The starting design was a helical minibinder of 73 residues, modelled against the strands and an adjoining loop of a DUF3168 domain-containing protein from Robiginitomaculaceae.

Target sequence: MSDADQIQSVAKAIHTALTNDISIQSLLGNSPRLYDHVPEDPIYPYLSYGDMRSTDVGGDNRPMTSHALSLHIWSRYSGRAEIMQCLAAVIDALESETFILTDANLVSANILYTDHFRAPDGRTLHGLIRVNITTHSLEEA

Starting binder sequence: SDGDIGMKLYMKAVVKVDSRELRELQESGNMRAYIEMIIEGAERWLREEGTDEDREKYAEYIAKAREIVKKDQ

Modelled complex:
Amino acid sequence: MSDADQIQSVAKAIHTALTNDISIQSLLGNSPRLYDHVPEDPIYPYLSYGDMRSTDVGGDNRPMTSHALSLHIWSRYSGRAEIMQCLAAVIDALESETFILTDANLVSANILYTDHFRAPDGRTLHGLIRVNITTHSLEEA
Amino acid sequence: SDGDIGMKLYMKAVVKVDSRELRELQESGNMRAYIEMIIEGAERWLREEGTDEDREKYAEYIAKAREIVKKDQ
Repeated sequence: MSDADQIQSVAKAIHTALTNDISIQSLLGNSPRLYDHVPEDPIYPYLSYGDMRSTDVGGDNRPMTSHALSLHIWSRYSGRAEIMQCLAAVIDALESETFILTDANLVSANILYTDHFRAPDGRTLHGLIRVNITTHSLEEA
Repeated sequence: SDGDIGMKLYMKAVVKVDSRELRELQESGNMRAYIEMIIEGAERWLREEGTDEDREKYAEYIAKAREIVKKDQ
């Protein structure tokens, strides 16, 4: 499986896991507001997909790829409760045993960091999650 | 509205750059580098996803941001 195929598989798996999560549906809407391309004047809160970087990290005879993806959450609630709930729900979904790659072999899923802070307008809260998904590029026959 | 344009561009720009690095620039008060990274993100977003209407809509805002950076030299 090529690196491009693994990248698409990881991105699809993340999107599917978030889409089907009940806590995320409760917070981001049902069907949840998960955007690769954000619509004009979106409804808050919503999640937008950020940069994704893939790096070969394999050793010995088992090539592995590390896929790091940023997720951005935007909230206009009058406090930190909503953004904190959204961050927790996303983290839980990605660390859950229900997170499954169907087109690649999952080695690990780890949250690298999270943060939240006010955006420049002073009213929007911006949440960040950097997640690492490590995959095995070879499939057994 | 006018205030909304800058925030809309910001939201588009930040998904195109390293968010941790951008946050660290903001926290350290390195506003020249912070604004430069936002401009880079905005230009990448326009190149990869923007329409001709988007390029026209945001051109003046980006030009103003570049002037702020130049004056900080």

The binder's first helix lay across Trp74 and the Ala119 to Thr124 loop of the target. The binder loop that followed met target Asp51 and His72, and the second helix reached target Tyr113, Asp115 and Phe117. All structures and binding verdicts here came from computation, not experiment. Each mutant was made from, and compared with, the best binder so far, called the incumbent.

## Mutant 1

Met11, which rested on target Trp74, was changed to Tyr, and Lys57, salt-bridged to target Glu40, to Arg. Owing to these mutations, the predicted complex weakened greatly, and the starting design remained the incumbent. No reliable pose emerged. A rigid ring may have fitted poorly beside Trp74, but neither mutation was tested alone.

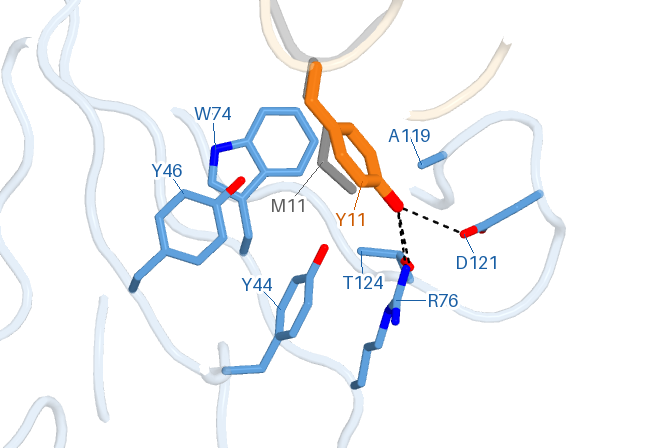
Met11 (gray) to Tyr (orange), with target residues including Tyr44, Tyr46 and Trp74 in blue. The close-ups each come from a single predicted structure, whose polar contacts are dashed; a bond that most other predictions lack is treated as absent in the text.

## Mutant 2

Val15 to Asp altered a loop residue that touched target His72 and shared a backbone hydrogen bond with target Asp51. Incorporating Asp boosted predicted affinity greatly, and this mutant became the incumbent.

The pose shifted, and Asp15 hydrogen-bonded to His72 and the Asp51 backbone. Binder Lys16 gained a salt bridge to Asp51, while binder Tyr10 and Val14 reached target Ala119 and His72, respectively. These gains apparently outweighed the cost of bringing two carboxylates together.

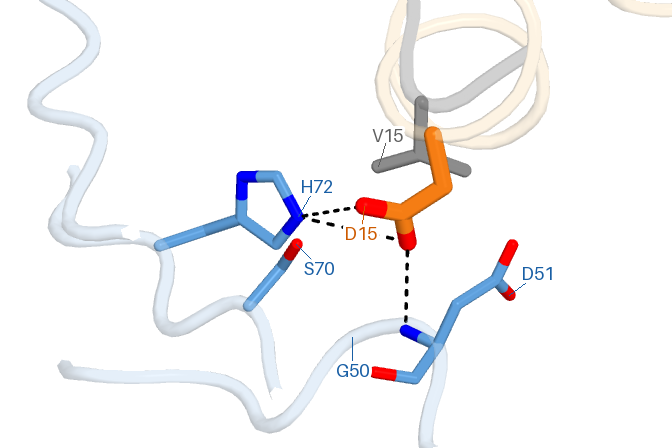
Val15 to Asp near target Gly50, Asp51, Ser70 and His72, with the old binder laid onto the new pose.

## Mutant 3

Ser19, a second-helix residue now lying against target Phe117, was changed to Met. The predicted outcome for engagement of the target was an improvement, and Met19 was kept. It touched the same ring, which a longer, nonpolar side chain probably covered better than a small hydroxyl could.

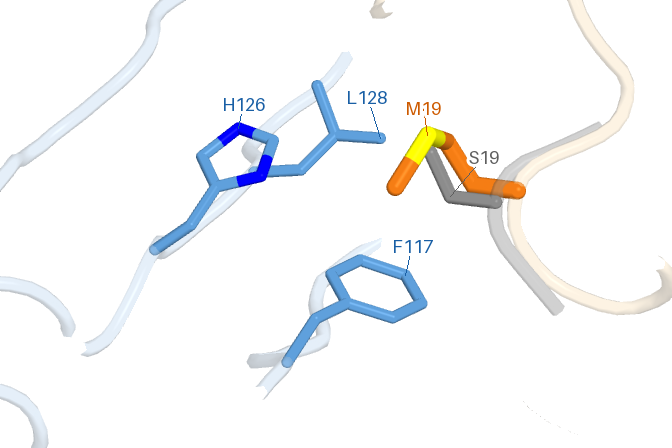
Ser19 to Met near target Phe117, His126 and Leu128.

## Mutant 4

Asp15 to Leu replaced the residue hydrogen-bonded to the target's His72 and Asp51 backbone. In the model, the change seemed to hurt badly, and Asp15 stayed.

Leu kept a backbone bond to Asp51 and still touched His72, but could not hydrogen-bond to its ring. Binder Arg23 and Gln26 also lost their bonds to the target backbone. Since both Val and Leu fell far short of Asp, this site evidently favored polar bonding over nonpolar packing.

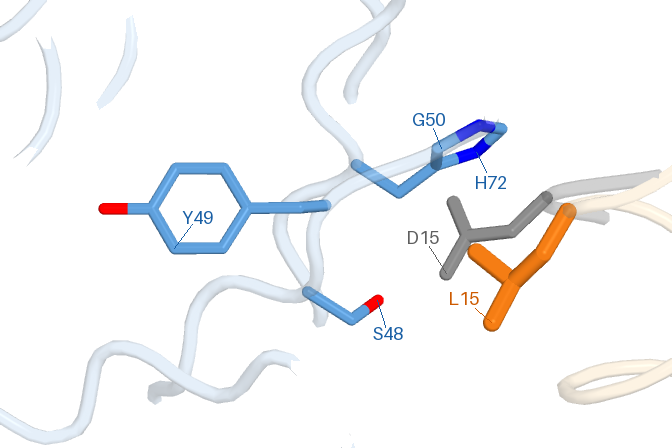
Asp15 to Leu near target Ser48, Tyr49, Gly50 and His72, with the old binder laid onto the new pose.

## Mutant 5

Tyr10 to Lys was paired with Lys16 to Ala. Tyr10 had nestled among target Trp74, Ala119, Pro120 and His126, hydrogen-bonding to the last, and Lys16 had bridged to target Asp51. In predicted binding, the pair made the binder far inferior to the incumbent, and both were dropped. The mutant had no dependable pose. Losing the ring, the salt bridge or both could have been responsible.

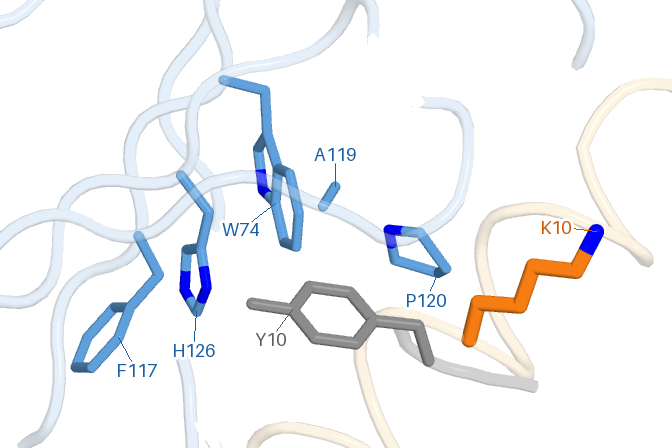
Tyr10 to Lys near target Trp74, Pro120 and His126, with the mutant laid onto the earlier pose.

## Mutant 6

Tyr10 to Thr changed the same first-helix residue alone, at its seat between target Trp74, Pro120 and His126. This mutant behaved in the model as a severely compromised binder, so Tyr10 stayed. Thr reached only Pro120, and the pose shifted, rearranging contacts along the helix. A short, branched side chain probably could neither span the site nor bring its hydroxyl to His126.

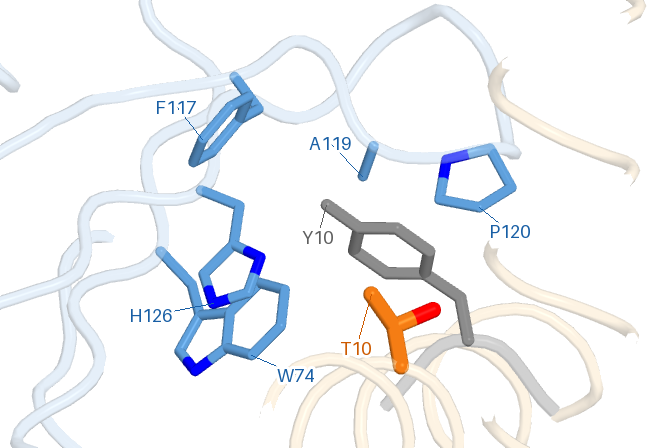
Tyr10 to Thr near target Trp74, Phe117, Ala119, Pro120 and His126.

## Mutant 7

Gln26, which hydrogen-bonded from the second helix to the backbone of target Arg118, was changed to Val. Owing to this mutation, the modelled complex weakened sharply, and the incumbent stood. Val made no lasting target contact, and two first-helix packing contacts disappeared. The long amide side chain had likely tethered the helix to the target strand.

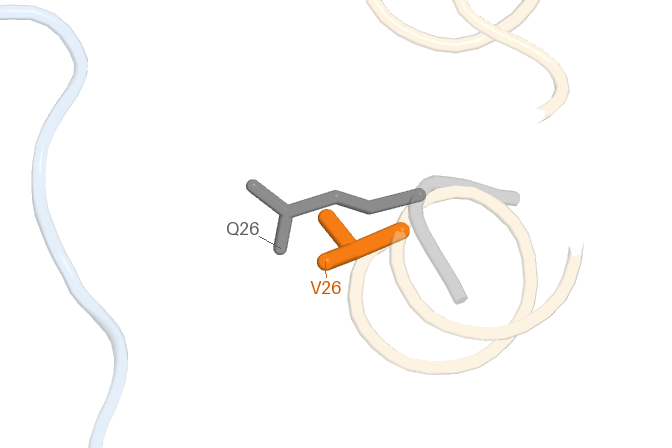
Gln26 to Val, with the old binder laid onto the new pose and no target residue close enough to draw.

## Mutant 8

Gly6, which grazed target Pro120, and Glu49, a third-helix residue near the like-charged target Asp51, were both changed to Leu. Incorporating the pair raised predicted affinity, and both were carried forward.

Leu6 packed against Pro120, Leu49 only brushed Asp51, and binder Met7 traded Pro120 for target Trp74. Added nonpolar contact, a steadier helix without Gly, or relief of charge repulsion could each have contributed.

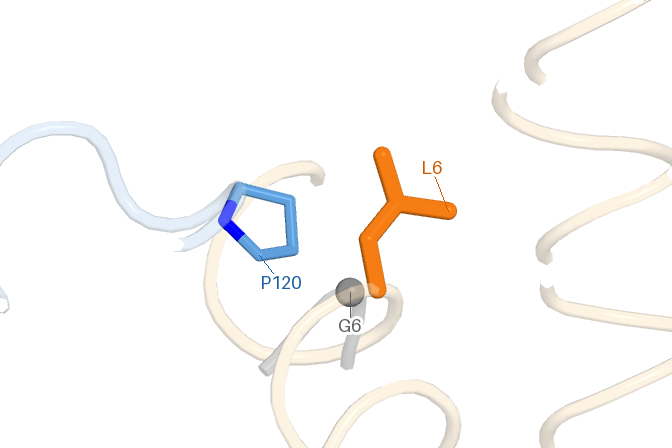
Gly6 to Leu beside target Pro120.

## Mutant 9

Leu6, against target Pro120, was changed to Ile, and Leu49, at the fringe of target Asp51, to Tyr. The computed outcome for engagement was essentially no change, and both leucines stayed. Ile6 still covered Pro120, while Tyr49 only skimmed target Asp51 and Arg53, suggesting that position 49 offered little to pack against.

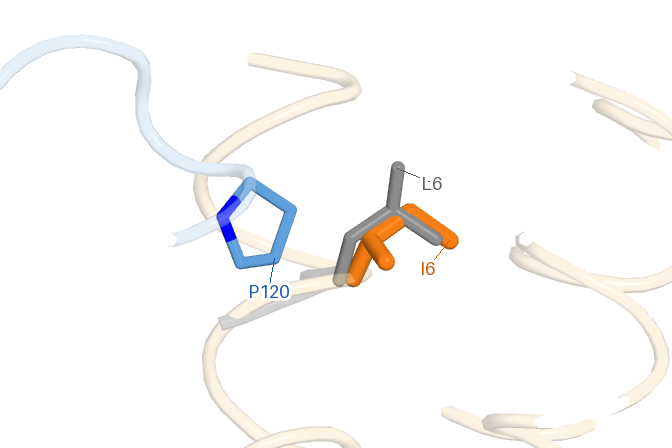
Leu6 to Ile beside target Pro120.

## Mutant 10

Met7 to Leu altered a first-helix residue touching target Trp74, Ala119, Asp121 and Thr124. The change seemed to do little to predicted binding and was not kept. Leu retained only Asp121, but binder Ile38 reached target Pro120, and binder Lys57 paired with target Glu40. Either these contacts compensated, or Met7 contributed less than its reach suggested.

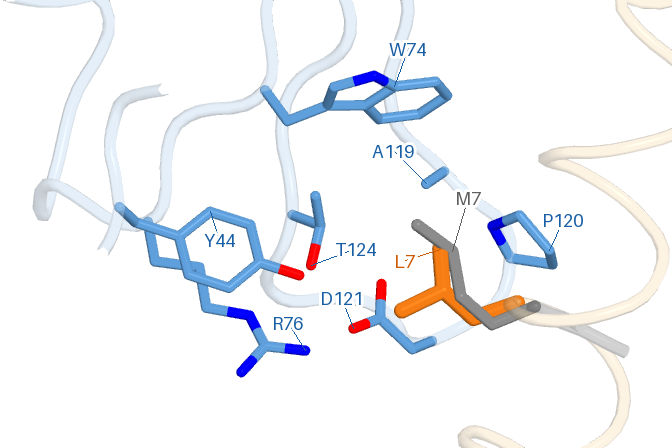
Met7 to Leu near target Trp74, Ala119, Asp121 and Thr124.

## Mutant 11

Met11, lying on target Trp74, was changed to Leu. In terms of predicted binding, this left the binder about on par with the incumbent, which stayed. Leu lay on the same indole ring, presumably supplying a similar nonpolar surface.

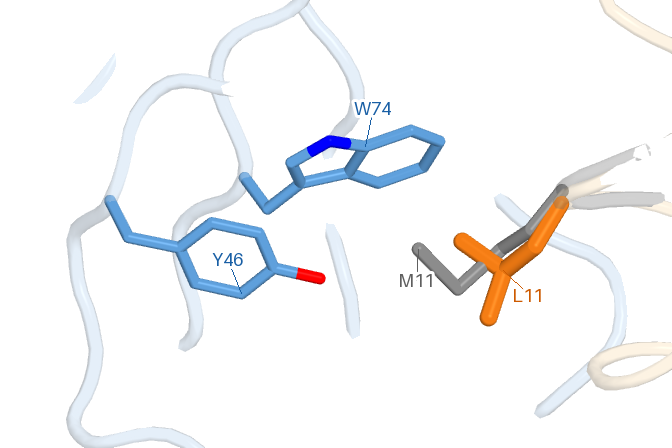
Met11 to Leu near target Tyr46 and Trp74.

## Mutant 12

Met7 to Ser was combined with Arg20 to Val. Met7 had touched the target's Trp74 and neighboring loop, and Arg20 had leaned on target Tyr113. The mutant behaved in the model as roughly equivalent to the incumbent and was not adopted.

Ser7 touched target Pro120 and hydrogen-bonded to the backbone and side chain of target Asp121. Val20 scarcely reached target Tyr113 and Phe117. The new polar bonds may have offset lost packing.

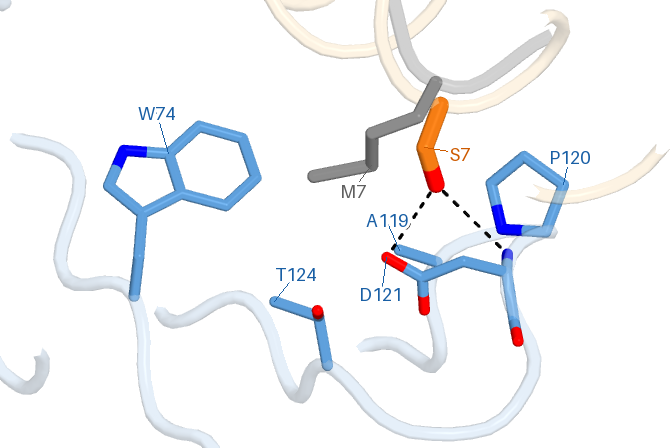
Met7 to Ser near target Trp74, Pro120 and Asp121.

## Mutant 13

Leu6 to Ile was next made alone, at the contact with target Pro120. With this mutation, the predicted complex stayed about as strong as before, and Leu6 remained. Ile preserved the contact, and binder Met7 also reached the proline, which seemed to accept either aliphatic shape.

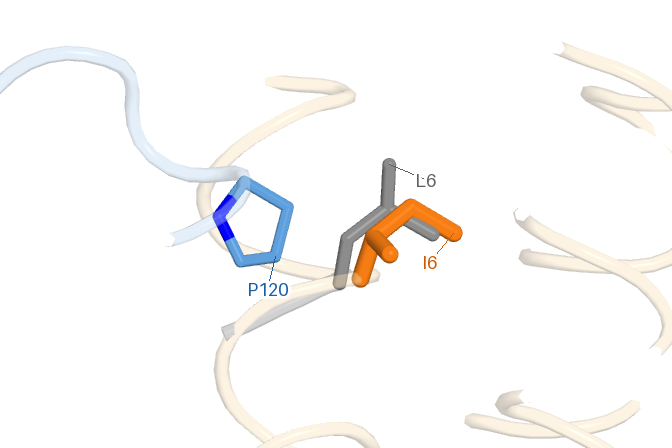
Leu6 to Ile next to target Pro120.

## Mutant 14

Met7 to Ser, beside the target's Trp74 and loop, was paired with Val14 to Ala, where Val had packed against target His72 and His126. Incorporating both scarcely altered predicted affinity, and neither was kept.

Ser7 again bonded to target Asp121. Ala14 made only glancing contacts, while binder Met19 reached His126. Val14 thus appeared dispensable here, though these gains may have masked a cost.

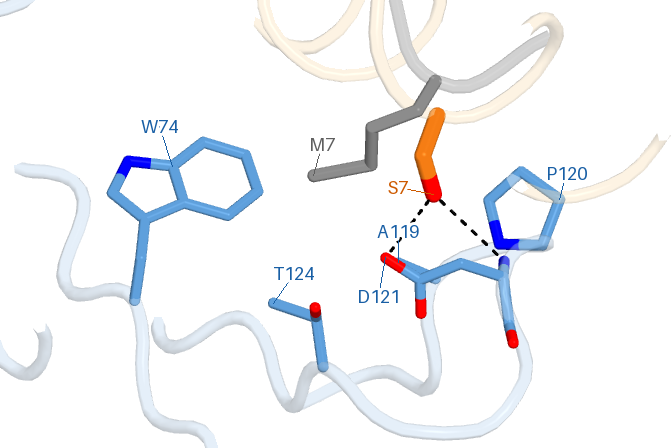
Met7 to Ser among target Trp74, Ala119, Pro120, Asp121 and Thr124.

## Mutant 15

Met11 to Arg placed a charge at the position resting on target Trp74. The predicted outcome for engagement was no appreciable change, and Met11 stayed.

Arg still packed against Trp74 and hydrogen-bonded to target Tyr44 and Tyr46, but it approached target Arg76, where repulsion may have cancelled the benefit. Met, Leu and Arg all offer an aliphatic stretch, perhaps the main requirement here.

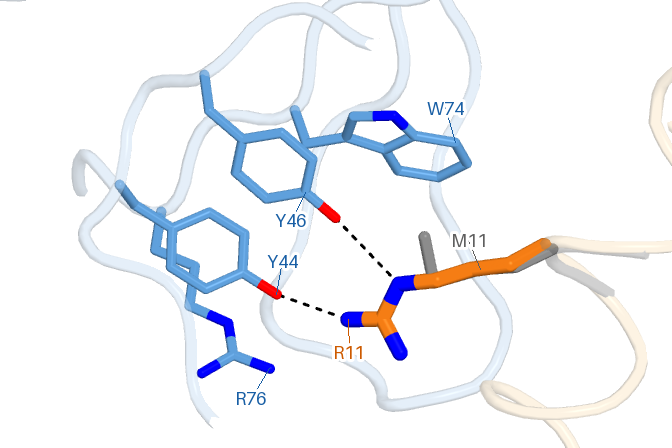
Met11 to Arg near target Tyr44, Tyr46, Trp74 and Arg76.

## Mutant 16

Lys16, salt-bridged to target Asp51, was changed to Gln, and Tyr34, reaching target Pro120 from the third helix, to Val. The changes seemed to hurt predicted binding and were discarded. Gln16 hardly met Asp51, and Val34 held no consistent contact, although binder Ile38 reached Pro120. The lost charge pair, the lost ring or both could explain the decline.

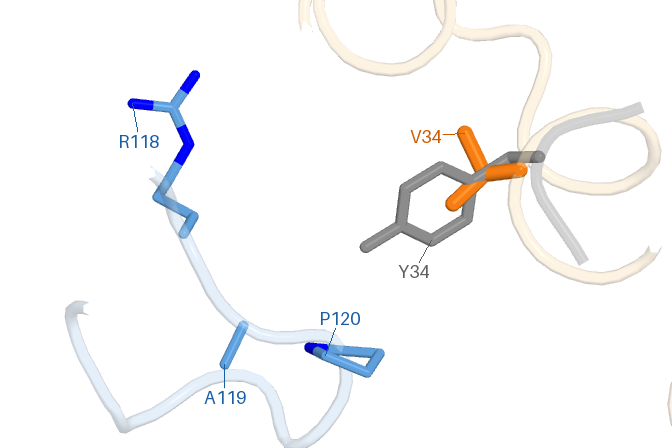
Tyr34 to Val near target Arg118, Ala119 and Pro120.

## Mutant 17

Arg20, lying against target Tyr113, was changed to Lys. In expected binding, the mutant was about level with the incumbent, which was retained. Lys met the same ring, suggesting that the contact did not require a guanidinium group.

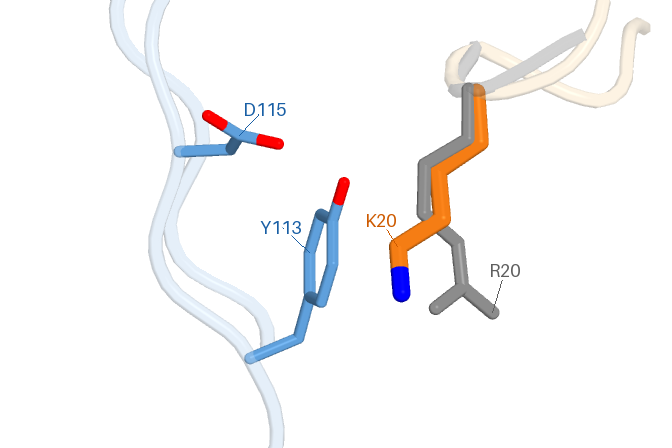
Arg20 to Lys near target Tyr113 and Asp115.

## Mutant 18

Arg20 to Tyr put an aromatic ring at that same contact with target Tyr113. The modelled mutant behaved much like the incumbent, and Arg20 stayed. Tyr spread across target Tyr113, Asp115 and Phe117, and the contacts did not explain why this brought no gain.

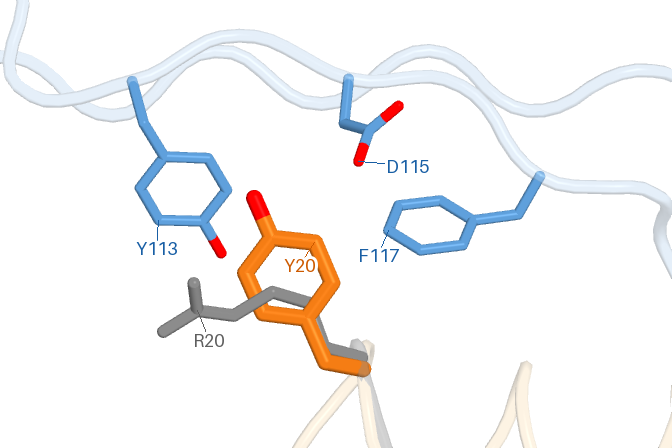
Arg20 to Tyr near target Tyr113, Asp115 and Phe117.

## The final design and the target's preferences

The best design was mutant 8, carrying Gly6 to Leu, Val15 to Asp, Ser19 to Met and Glu49 to Leu. It was predicted to bind far better than the start, with a confidently modelled interface.

Final binder sequence: SDGDILMKLYMKAVDKVDMRELRELQESGNMRAYIEMIIEGAERWLRELGTDEDREKYAEYIAKAREIVKKDQ

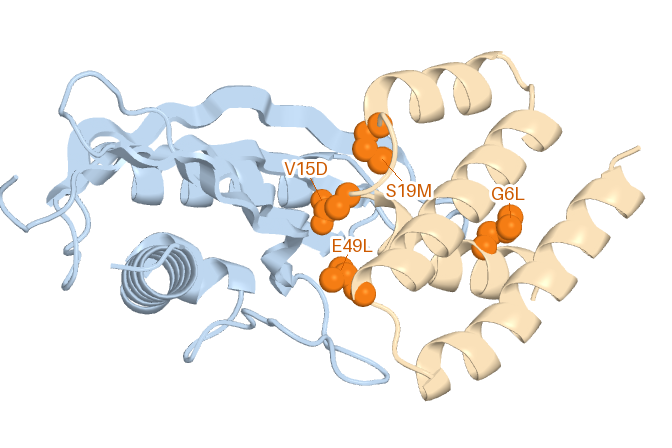
The final complex, with the target pale blue, the binder pale orange and side chains that differ from the start as orange spheres.

The predictions most strongly favored three binder residues: Tyr10 spanning target Trp74, Pro120 and His126; Asp15 hydrogen-bonding to target Ser70, His72 and the Asp51 backbone; and Gln26 reaching the backbone of target Arg118. They also preferred a long, nonpolar Met19 over target Phe117. Support for Leu6 with Leu49, and for Lys16 with Tyr34, came only from paired mutations. Binder Arg23 bridged to target Asp115 but was never varied.

Binder positions 7 and 20 tolerated varied chemistry, position 6 accepted Leu or Ile, and position 11 accepted Met, Leu or Arg against target Trp74. The predictions disfavored a nonpolar residue at 15, short branched residues at 10 or 26, and Tyr11 combined with Arg57. Overall, they favored a binder that covered the target's aromatic rings and loop proline while keeping polar side chains where its strands offered hydrogen bonds.